The target is a bacterial DUF481 domain-containing protein, with the sequence: MSRYAINRRIAFIFLLLGTSEALASVVNIEDQRNDQTLGASITASGGIDGSKGTTTRRNVNVDLRIDYNSARWKRFVIASGAYRTKNDESFVDKRFYHLRAMRDISGTVSGEGFYQRSEDPYRLSKQRSLVGIGFRIAPRPDWRLGASLMHEVQHSTERTEEKALRANLYAHFRRDVAENIDFLATAYVQPRLDGSIRDHLATIQSSLQFTVNQWLVINVSVEYDHDETPPRSASRDELSWGTDFSLRF

The starting design is a 63-residue minibinder: MSIFEIAEKDTEEILEDDSLSTIQKLIAVQITINTALEKGFDDPEGARRFFRSLYRELRRHFP

Predicted starting complex, target first:
């Protein structure tokens, strides 16, 4: 297959600029939700993202998503990898897994539970796991709101284990703005509950989703991230942009 | 030409290039879009015109 998206010059520039990782990023899974299709479906996506903050960075990512929906239960699994090229070699840089199940309680309220794991086997960085339970409401056709409690466990390669209890609050908006073009916006806030509530993460993501045909969807997004207590030399604010193509089977 | 006008032209050239496979076209268009977004944050009207044209061209080439 084509390796055009993993261009050596792009990957090389990204590696040279460093990677000082700001943050335990909030991952937006709301844009990919497929609550309305009963049965099983599979989506494969590939994307390029860039960011501007302390340094300019670019990554190539690949995602696989499987949904299994019935009348009262919506379930999905996501597996993702981010890829980089260094010295003419390509390698998987990090992995991401997310499992979520949601059960309708009423016409507008659902309970949900989720598990999430992030891994970076080629860096001396952290492994992070989240388990959460909460509610999702649909107060209007265009809106989804959620609130949950999460247990977070982080590991560094130095065997330091850190645990946290966090809230996860989100709002998601979707509206068609033209035929087959949707505008999506999602906001998350995740304050720590078993420590200083000032220690919080916030994310706002906006995107345009183009449904080209029955098997091809294009998503173009802009994301703003804020970390109140960033690592040294990192900005509190980061602007990111990304594109992906999604193939549905 | 603005950044987005250049991106529109590049997209059309990519989609018309019969030497590229479907996946190669999608990847090249993706790079074109990302480059335009990186350089064109200060031109929202140009972006709006570009994405409208992009949808039309993609629909035509990938029915």
């Amino acid at each position: 297959m084509s390796r055009y998206a993993i261009n050596r010059r792009i990957a090389f520039i990204f590696l040279l600029l460093g990677t000082s990782e700001a943050l335990a990023s909030v991952v937006n899974i709301e844009d990919q939700r497929n609550d309305q299709t009963l049965g099983a479906s599979i989506t494969a996506s590939g994307g390029i993202d860039g960011s501007k903050g302390t340094t300019t960075r670019r990554n190539v990512n690949v995602d696989l998503r499987i949904d299994y929906n019935s009348a009262r239960w919506k379930r999905f699994v996501i597996a993702s990898g981010a890829y980089r090229t260094k010295n003419d070699e390509s390698f998987v840089d990090k992995r991401f897994y997310h499992l979520r199940a949601m059960r309708d309680i009423s016409g507008t309220v659902s309970g949900e539970g989720f598990y999430q794991r992030s891994e970076d086997p080629y860096r001396l960085s952290k492994q992070r796991s989240l388990v959460g339970i909460g509610f999702r409401i649909a107060p209007r056709p265009d809106w989804r709101l959620g609130a949950s409690l999460m247990h977070e466990v982080q590991h560094s390669t130095e065997r330091t284990e850190e645990k946290a209890l966090r809230a996860n609050l989100y709002a998601h908006f979707r509206r068609d703005v033209a035929e087959n073009i949707d505008f999506l916006a999602t906001a998350y806030v995740q304050p720590r509950l078993d420590g200083s509530i000032r220690d919080h993460l916030a994310t706002i993501q906006s995107s345009l989703q183009f449904t080209v045909n029955q098997w091809l969807v294009i998503n173009v997004s802009v994301e703003y991230d804020h970390d109140e207590t960033p690592p040294r030399s990192a900005s509190r604010d980061e602007l990111s942009w990304g594109t992906d193509f999604s193939l549905r089977f | 030409m603005s950044i987005f006008e250049i991106a529109e032209k590049d997209t059309e050239e990519i989609l018309e290039d019969d030497s590229l496979s479907t996946i190669q076209k999608l990847i090249a268009v993706q790079i074109t879009i990302n480059t335009a977004l990186e350089k064109g944050f200060d031109d929202p009207e140009g972006a709006r015109r570009f994405f409208r044209s992009l949808y039309r061209e993609l629909r035509r080439h990938f029915p």

The site lies mainly on the target's β-strands. The binder's second and third helices cover a largely hydrophobic surface that includes target Phe210, Val212, Leu216, Val220 and Phe245, flanked by target Asn180 and Arg58. All the structures and binding effects described here come from computational prediction, and none from laboratory measurement.

Each variant is compared with the parent sequence, meaning the best design up to that point. We begin with Leu26 to Arg, in the binder's second helix, where the leucine rests against target Leu216 and Phe245. Predicted binding is much weaker, and the binder can no longer be placed reliably. Burying a charge against these nonpolar side chains is probably costly.

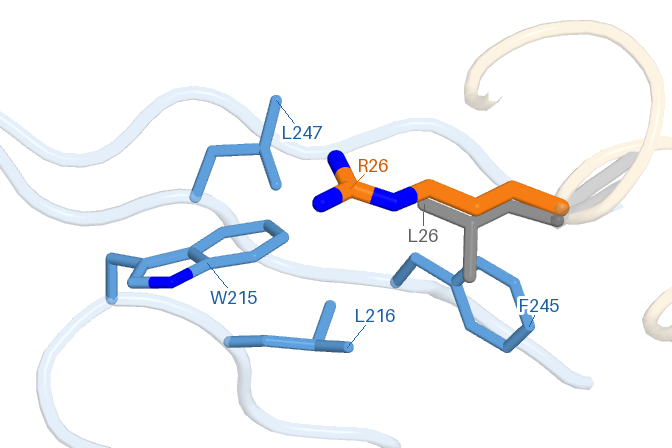
Leu26 to Arg, overlaid on the parent pose near target Trp215, Leu216, Phe245 and Leu247, with the old side chain gray, the new one orange and target residues blue. Only one of the repeated predictions is pictured each time, with dashes for its possible hydrogen bonds; the text counts only contacts that most of the models share.

In the third helix, Arg59 to Gln replaces a side chain that hydrogen bonds to the backbone of target Val212. The predicted effect is about neutral, so the parent sequence stays. Glutamine only grazes target Asn180 and Val212, suggesting that the hydrogen bond contributes little in this pose.

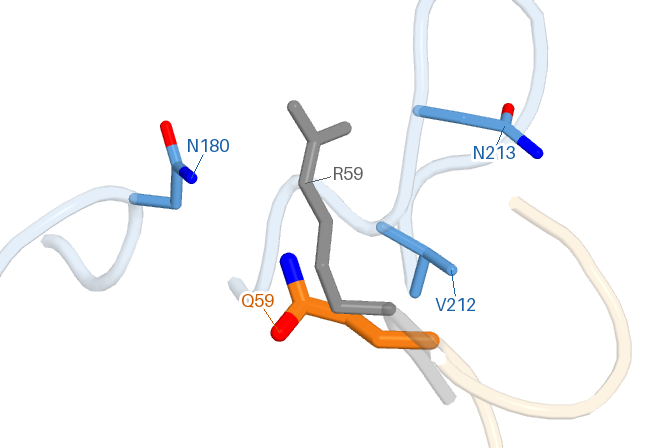
Arg59 to Gln, beside target Asn180, Val212 and Asn213.

Leu26 to Met puts another nonpolar residue at the contact with target Leu216 and Phe245. The predicted effect is negative, with no dependable pose. Hydrophobicity alone seems insufficient, and leucine's branched shape may fit better than a flexible, unbranched chain.

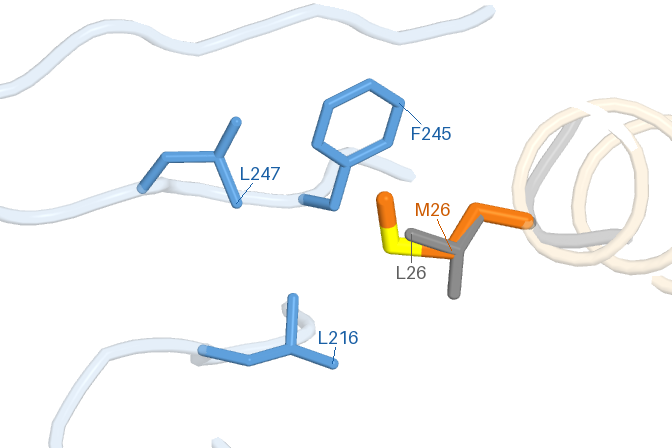
Leu26 to Met, with target Leu216, Phe245 and Leu247.

Phe51 to Met removes a third-helix ring that lies against target Phe210 and Val220. Predicted binding is essentially unchanged, and the replacement is not kept. Methionine reaches both of the same partners, so this contact apparently does not require an aromatic ring.

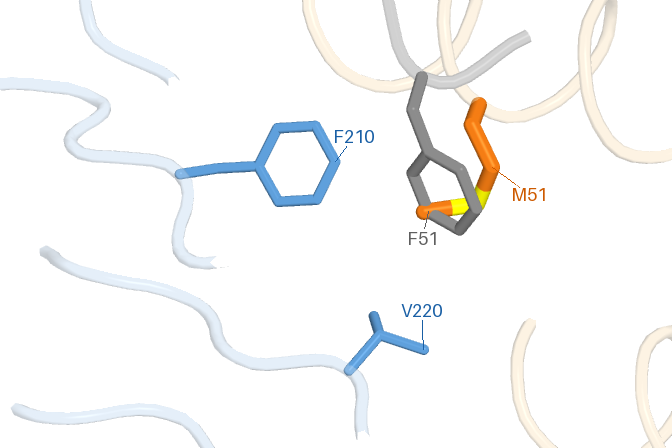
Phe51 to Met, next to target Phe210 and Val220.

Ala28 to Leu enlarges a second-helix residue that has no consistent contact with the target. The prediction hardly moves, and alanine stays. The leucine does touch target Arg8, but that contact seems to add little.

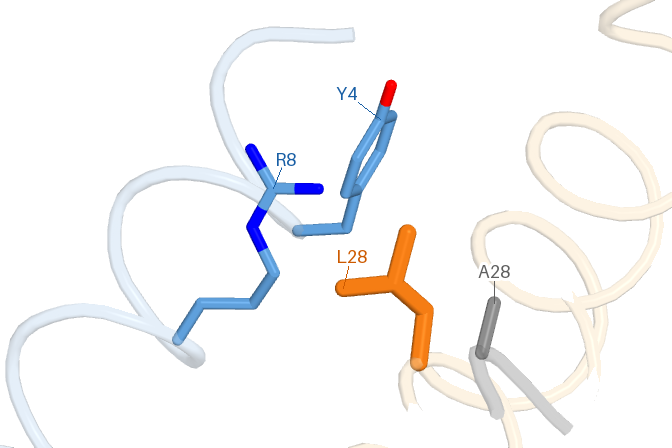
Ala28 to Leu, near target Tyr4 and Arg8.

One variant combines Phe41 to Met with Leu58 to Phe. The binder's Phe41, in a loop, leans on target Trp241, while its Leu58, in the third helix, meets target Val212 and Ile218. Predicted binding is weaker, and the pose becomes uncertain. Losing one ring could loosen the packing and adding the other could crowd it, but the two effects cannot be separated.

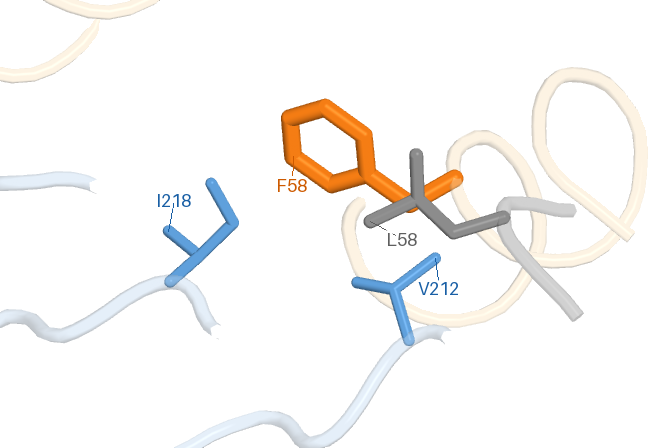
Leu58 to Phe, with target Val212 and Ile218.

Leu26 to Tyr offers an aromatic ring to the leucine's partners, target Leu216 and Phe245. The predicted effect is negative, and no convincing complex emerges. A rigid ring with a polar tip may suit this spot less well than a compact aliphatic group.

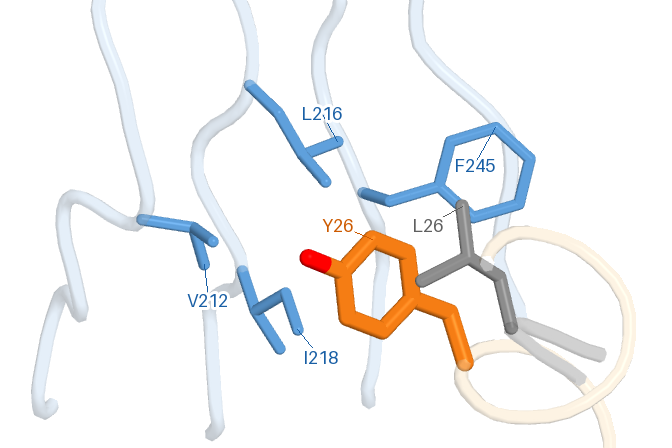
Leu26 to Tyr, among target Val212, Leu216, Ile218 and Phe245.

Early in the second helix, Thr22 to Ile changes a residue that just brushes target Trp215. Predicted binding stays about level, so threonine is retained. The isoleucine finds no lasting partner, although the pose shifts and binder Gln30 picks up packing against target Thr243. Position 22 looks peripheral.

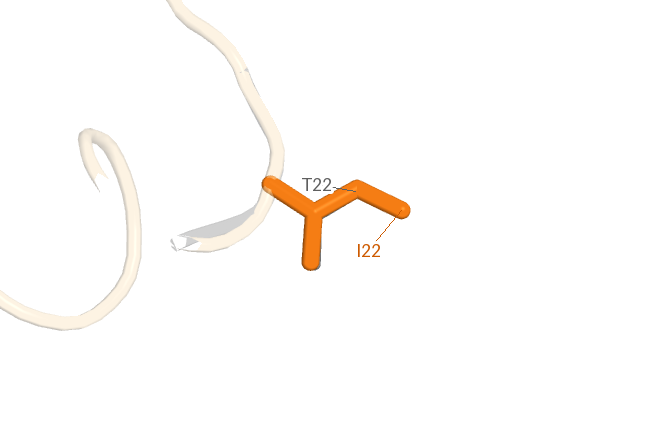
Thr22 to Ile, with the earlier binder overlaid on the new pose and no target residue near enough to draw.

Leu26 to Trp brings the largest side chain to the contact with target Leu216 and Phe245. Predicted binding comes out weaker, without a trustworthy placement. The indole may be too bulky, which adds to the impression that this position selects for shape.

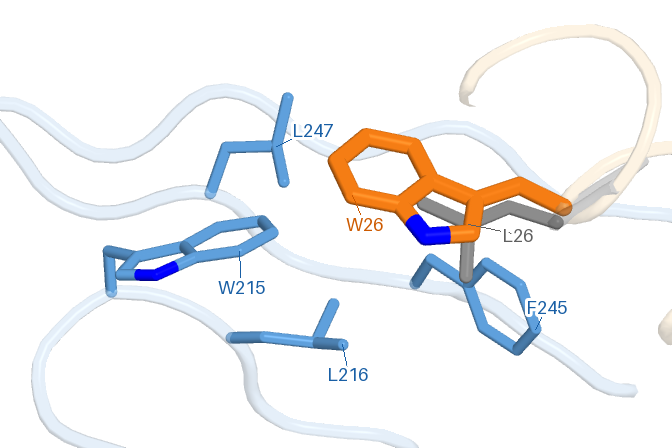
Leu26 to Trp, overlaid on the parent pose by target Trp215, Leu216, Phe245 and Leu247.

Tyr55 to Ser shortens a third-helix residue that hydrogen bonds to target Asn180 and packs against Asn180, Ile181 and Phe210. The predicted effect is positive, and this variant becomes the parent sequence. Serine still touches Ile181 and Phe210, and the pose shifts. Binder Arg59 now supplies a hydrogen bond to Asn180, while binder Phe51 reaches target Leu208 and binder Gln30 packs against target Thr243. Removing the ring probably lets the helices settle more favorably.

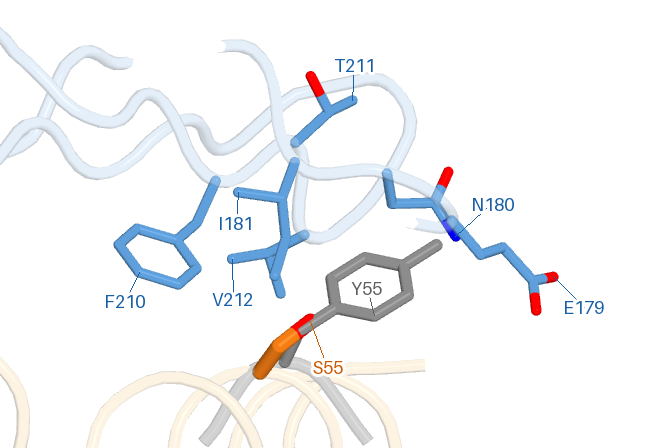
Tyr55 to Ser, with target residues including Asn180, Ile181 and Phe210.

Gln30 to Arg comes together with Phe41 to Ile. The glutamine, in the second helix, hydrogen bonds to the backbone of target Gly46 and Thr243 and lies against Thr243, Asp244 and Phe245, while the phenylalanine contacts target Trp241. Predicted binding is far weaker, with no reliable pose. A long, charged arginine may be hard to accommodate against the strands, though the lost ring could also be responsible.

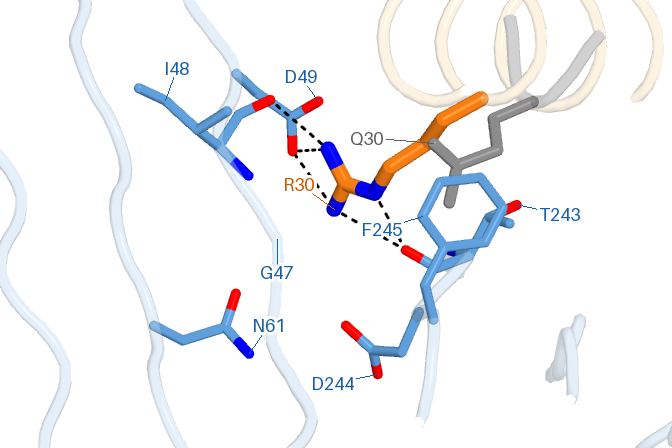
Gln30 to Arg, with target residues including Ile48, Thr243, Asp244 and Phe245.

Leu26 to Asp swaps the side chain facing target Leu216 and Phe245 for a short acidic one. The predicted effect is negative, and the binder's position is unresolved. A carboxylate would probably give up water here without gaining a polar partner.

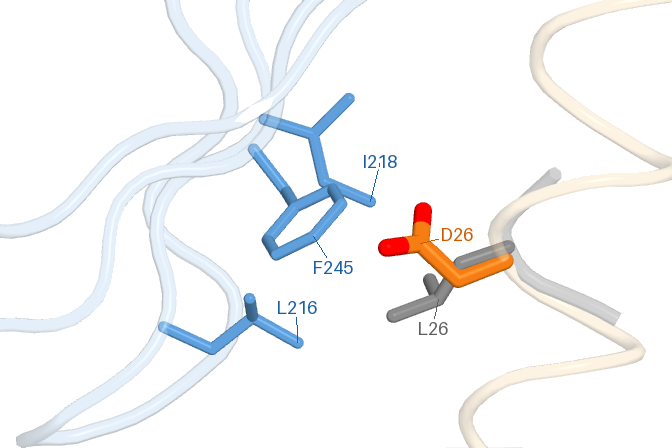
Leu26 to Asp, facing target Leu216, Ile218 and Phe245.

Glu38 to Asp shortens a second-helix residue that forms a salt bridge with target Arg58 and packs against target Trp241. Predicted binding is weaker. Aspartate hydrogen bonds to Trp241 but loses the salt bridge, and the pose shifts. Binder Gln30, Ile33 and Phe51 lose their packing with target Asp244, Val220 and Leu208, respectively. The charge is the same, so reach is the likely difference.

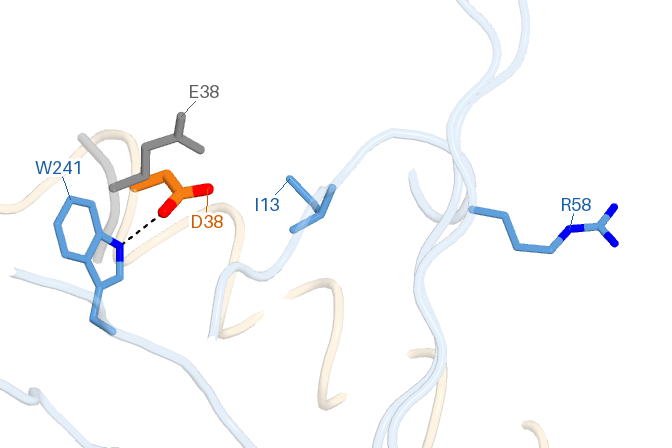
Glu38 to Asp, near target Ile13, Arg58 and Trp241.

Ser19 to Ala alters a binder loop residue with no regular target partner. There is no appreciable predicted effect, and serine remains. Alanine makes no stable contact either, consistent with a position at the margin of the interface.

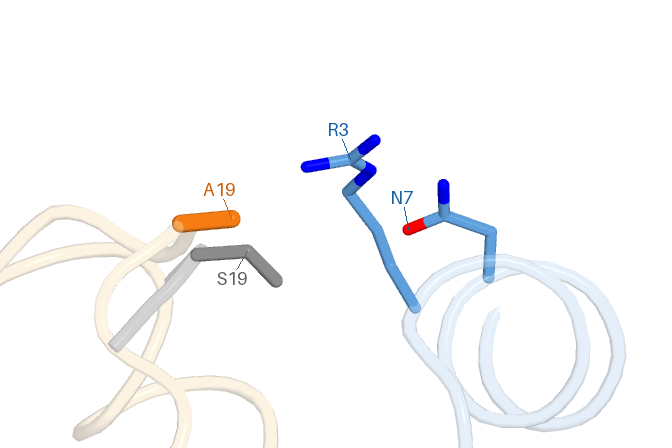
Ser19 to Ala, near target Arg3 and Asn7.

Gln30 to Val gives up the hydrogen bonds to the backbone of target Gly46 and Thr243, at a position that also packs against Thr243, Asp244 and Phe245. Predicted binding is much stronger, making this the new parent sequence. Valine keeps that packing. Binder Phe62 gains contact with target Trp215, while binder Ile33 and Leu58 lose target Val220 and Ile218, respectively. A small nonpolar side chain plausibly fits the strand surface better, and the glutamine's hydrogen bonds may not have repaid the cost of burying its amide.

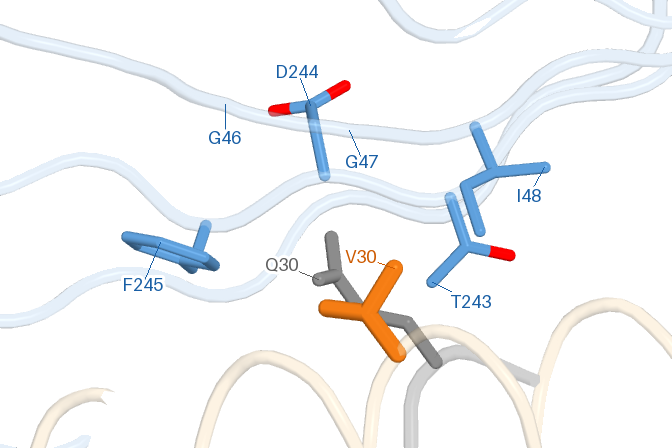
Gln30 to Val, with target residues including Gly46, Thr243, Asp244 and Phe245.

Leu58 to Glu and Arg59 to Lys change neighbors in the binder's third helix. The leucine touches target Val212. The arginine packs against target Asn180 and Val212, hydrogen bonding to Asn180 and to the backbone of Thr211 and Val212. The predicted effect is strongly negative, and no credible pose is found. Placing an acid on a hydrophobic patch is a plausible cause, but lysine may also fail to reproduce arginine's hydrogen bonds.

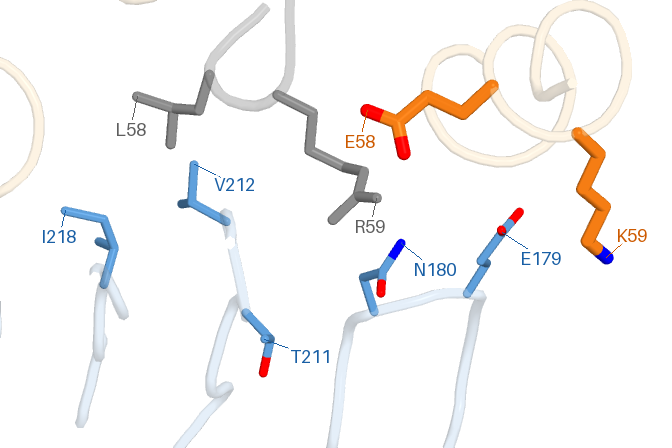
Leu58 to Glu and Arg59 to Lys, overlaid on the parent pose near target Asn180, Thr211, Val212 and Ile218.

Leu37 to Val is paired with Phe51 to Tyr. The leucine, in the second helix, contacts target Val220, and the phenylalanine contacts target Leu208, Phe210 and Val220. Predicted binding is stronger, and both replacements are carried forward. Valine scarcely reaches Val220, and tyrosine keeps only Leu208 and Phe210. Elsewhere, binder Leu54 gains target Phe210 and binder Leu58 regains target Ile218. The third helix may sit more snugly, but neither replacement can be credited alone.

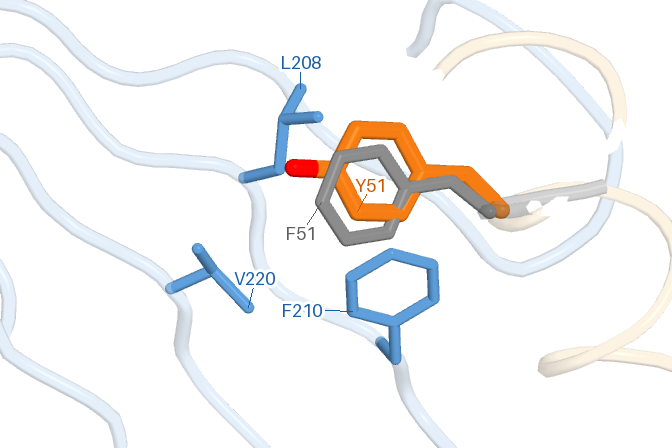
Phe51 to Tyr, with target Leu208, Phe210 and Val220.

That variant is the best design overall, carrying Gln30 to Val, Leu37 to Val, Phe51 to Tyr and Tyr55 to Ser. Its predicted binding is far stronger than the starting design's, and its interface is modelled with confidence. Its sequence is: MSIFEIAEKDTEEILEDDSLSTIQKLIAVVITINTAVEKGFDDPEGARRFYRSLSRELRRHFP

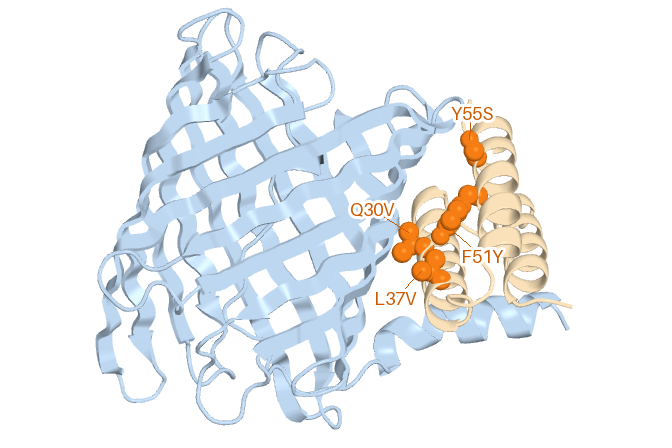
The final complex, with the target pale blue, the binder pale orange and side chains that differ from the start as orange spheres.

Against this target, the predictions favor close-fitting, mostly nonpolar side chains laid across the strands. On the binder's second helix, that means leucine at 26 against target Leu216 and Phe245, and a compact valine at 30 against target Thr243, Asp244 and Phe245. Glutamate at 38 has the length to reach target Arg58. Binder Asn34 hydrogen bonds to target Thr243 in the final model, although no variant tests it.

On the third helix, the favored arrangement is a sizable, largely nonpolar residue at 51 against target Phe210, a small serine at 55, and leucine at 58 against target Val212 and Ile218. Just beyond, binder Phe62 covers target Val212, Trp215 and Leu216. The replacements tried at binder positions 19, 22 and 28 make little predicted difference.

The predictions argue against charge, aromatic bulk or even methionine at 26, and against shortening the acid at 38. Charged residues at 30 or 58 and losing the ring at 41 also look risky, though that evidence comes only from paired replacements. A hydrogen bond need not be preserved for its own sake, since at both 30 and 55 the predictions prefer a smaller residue that gives it up.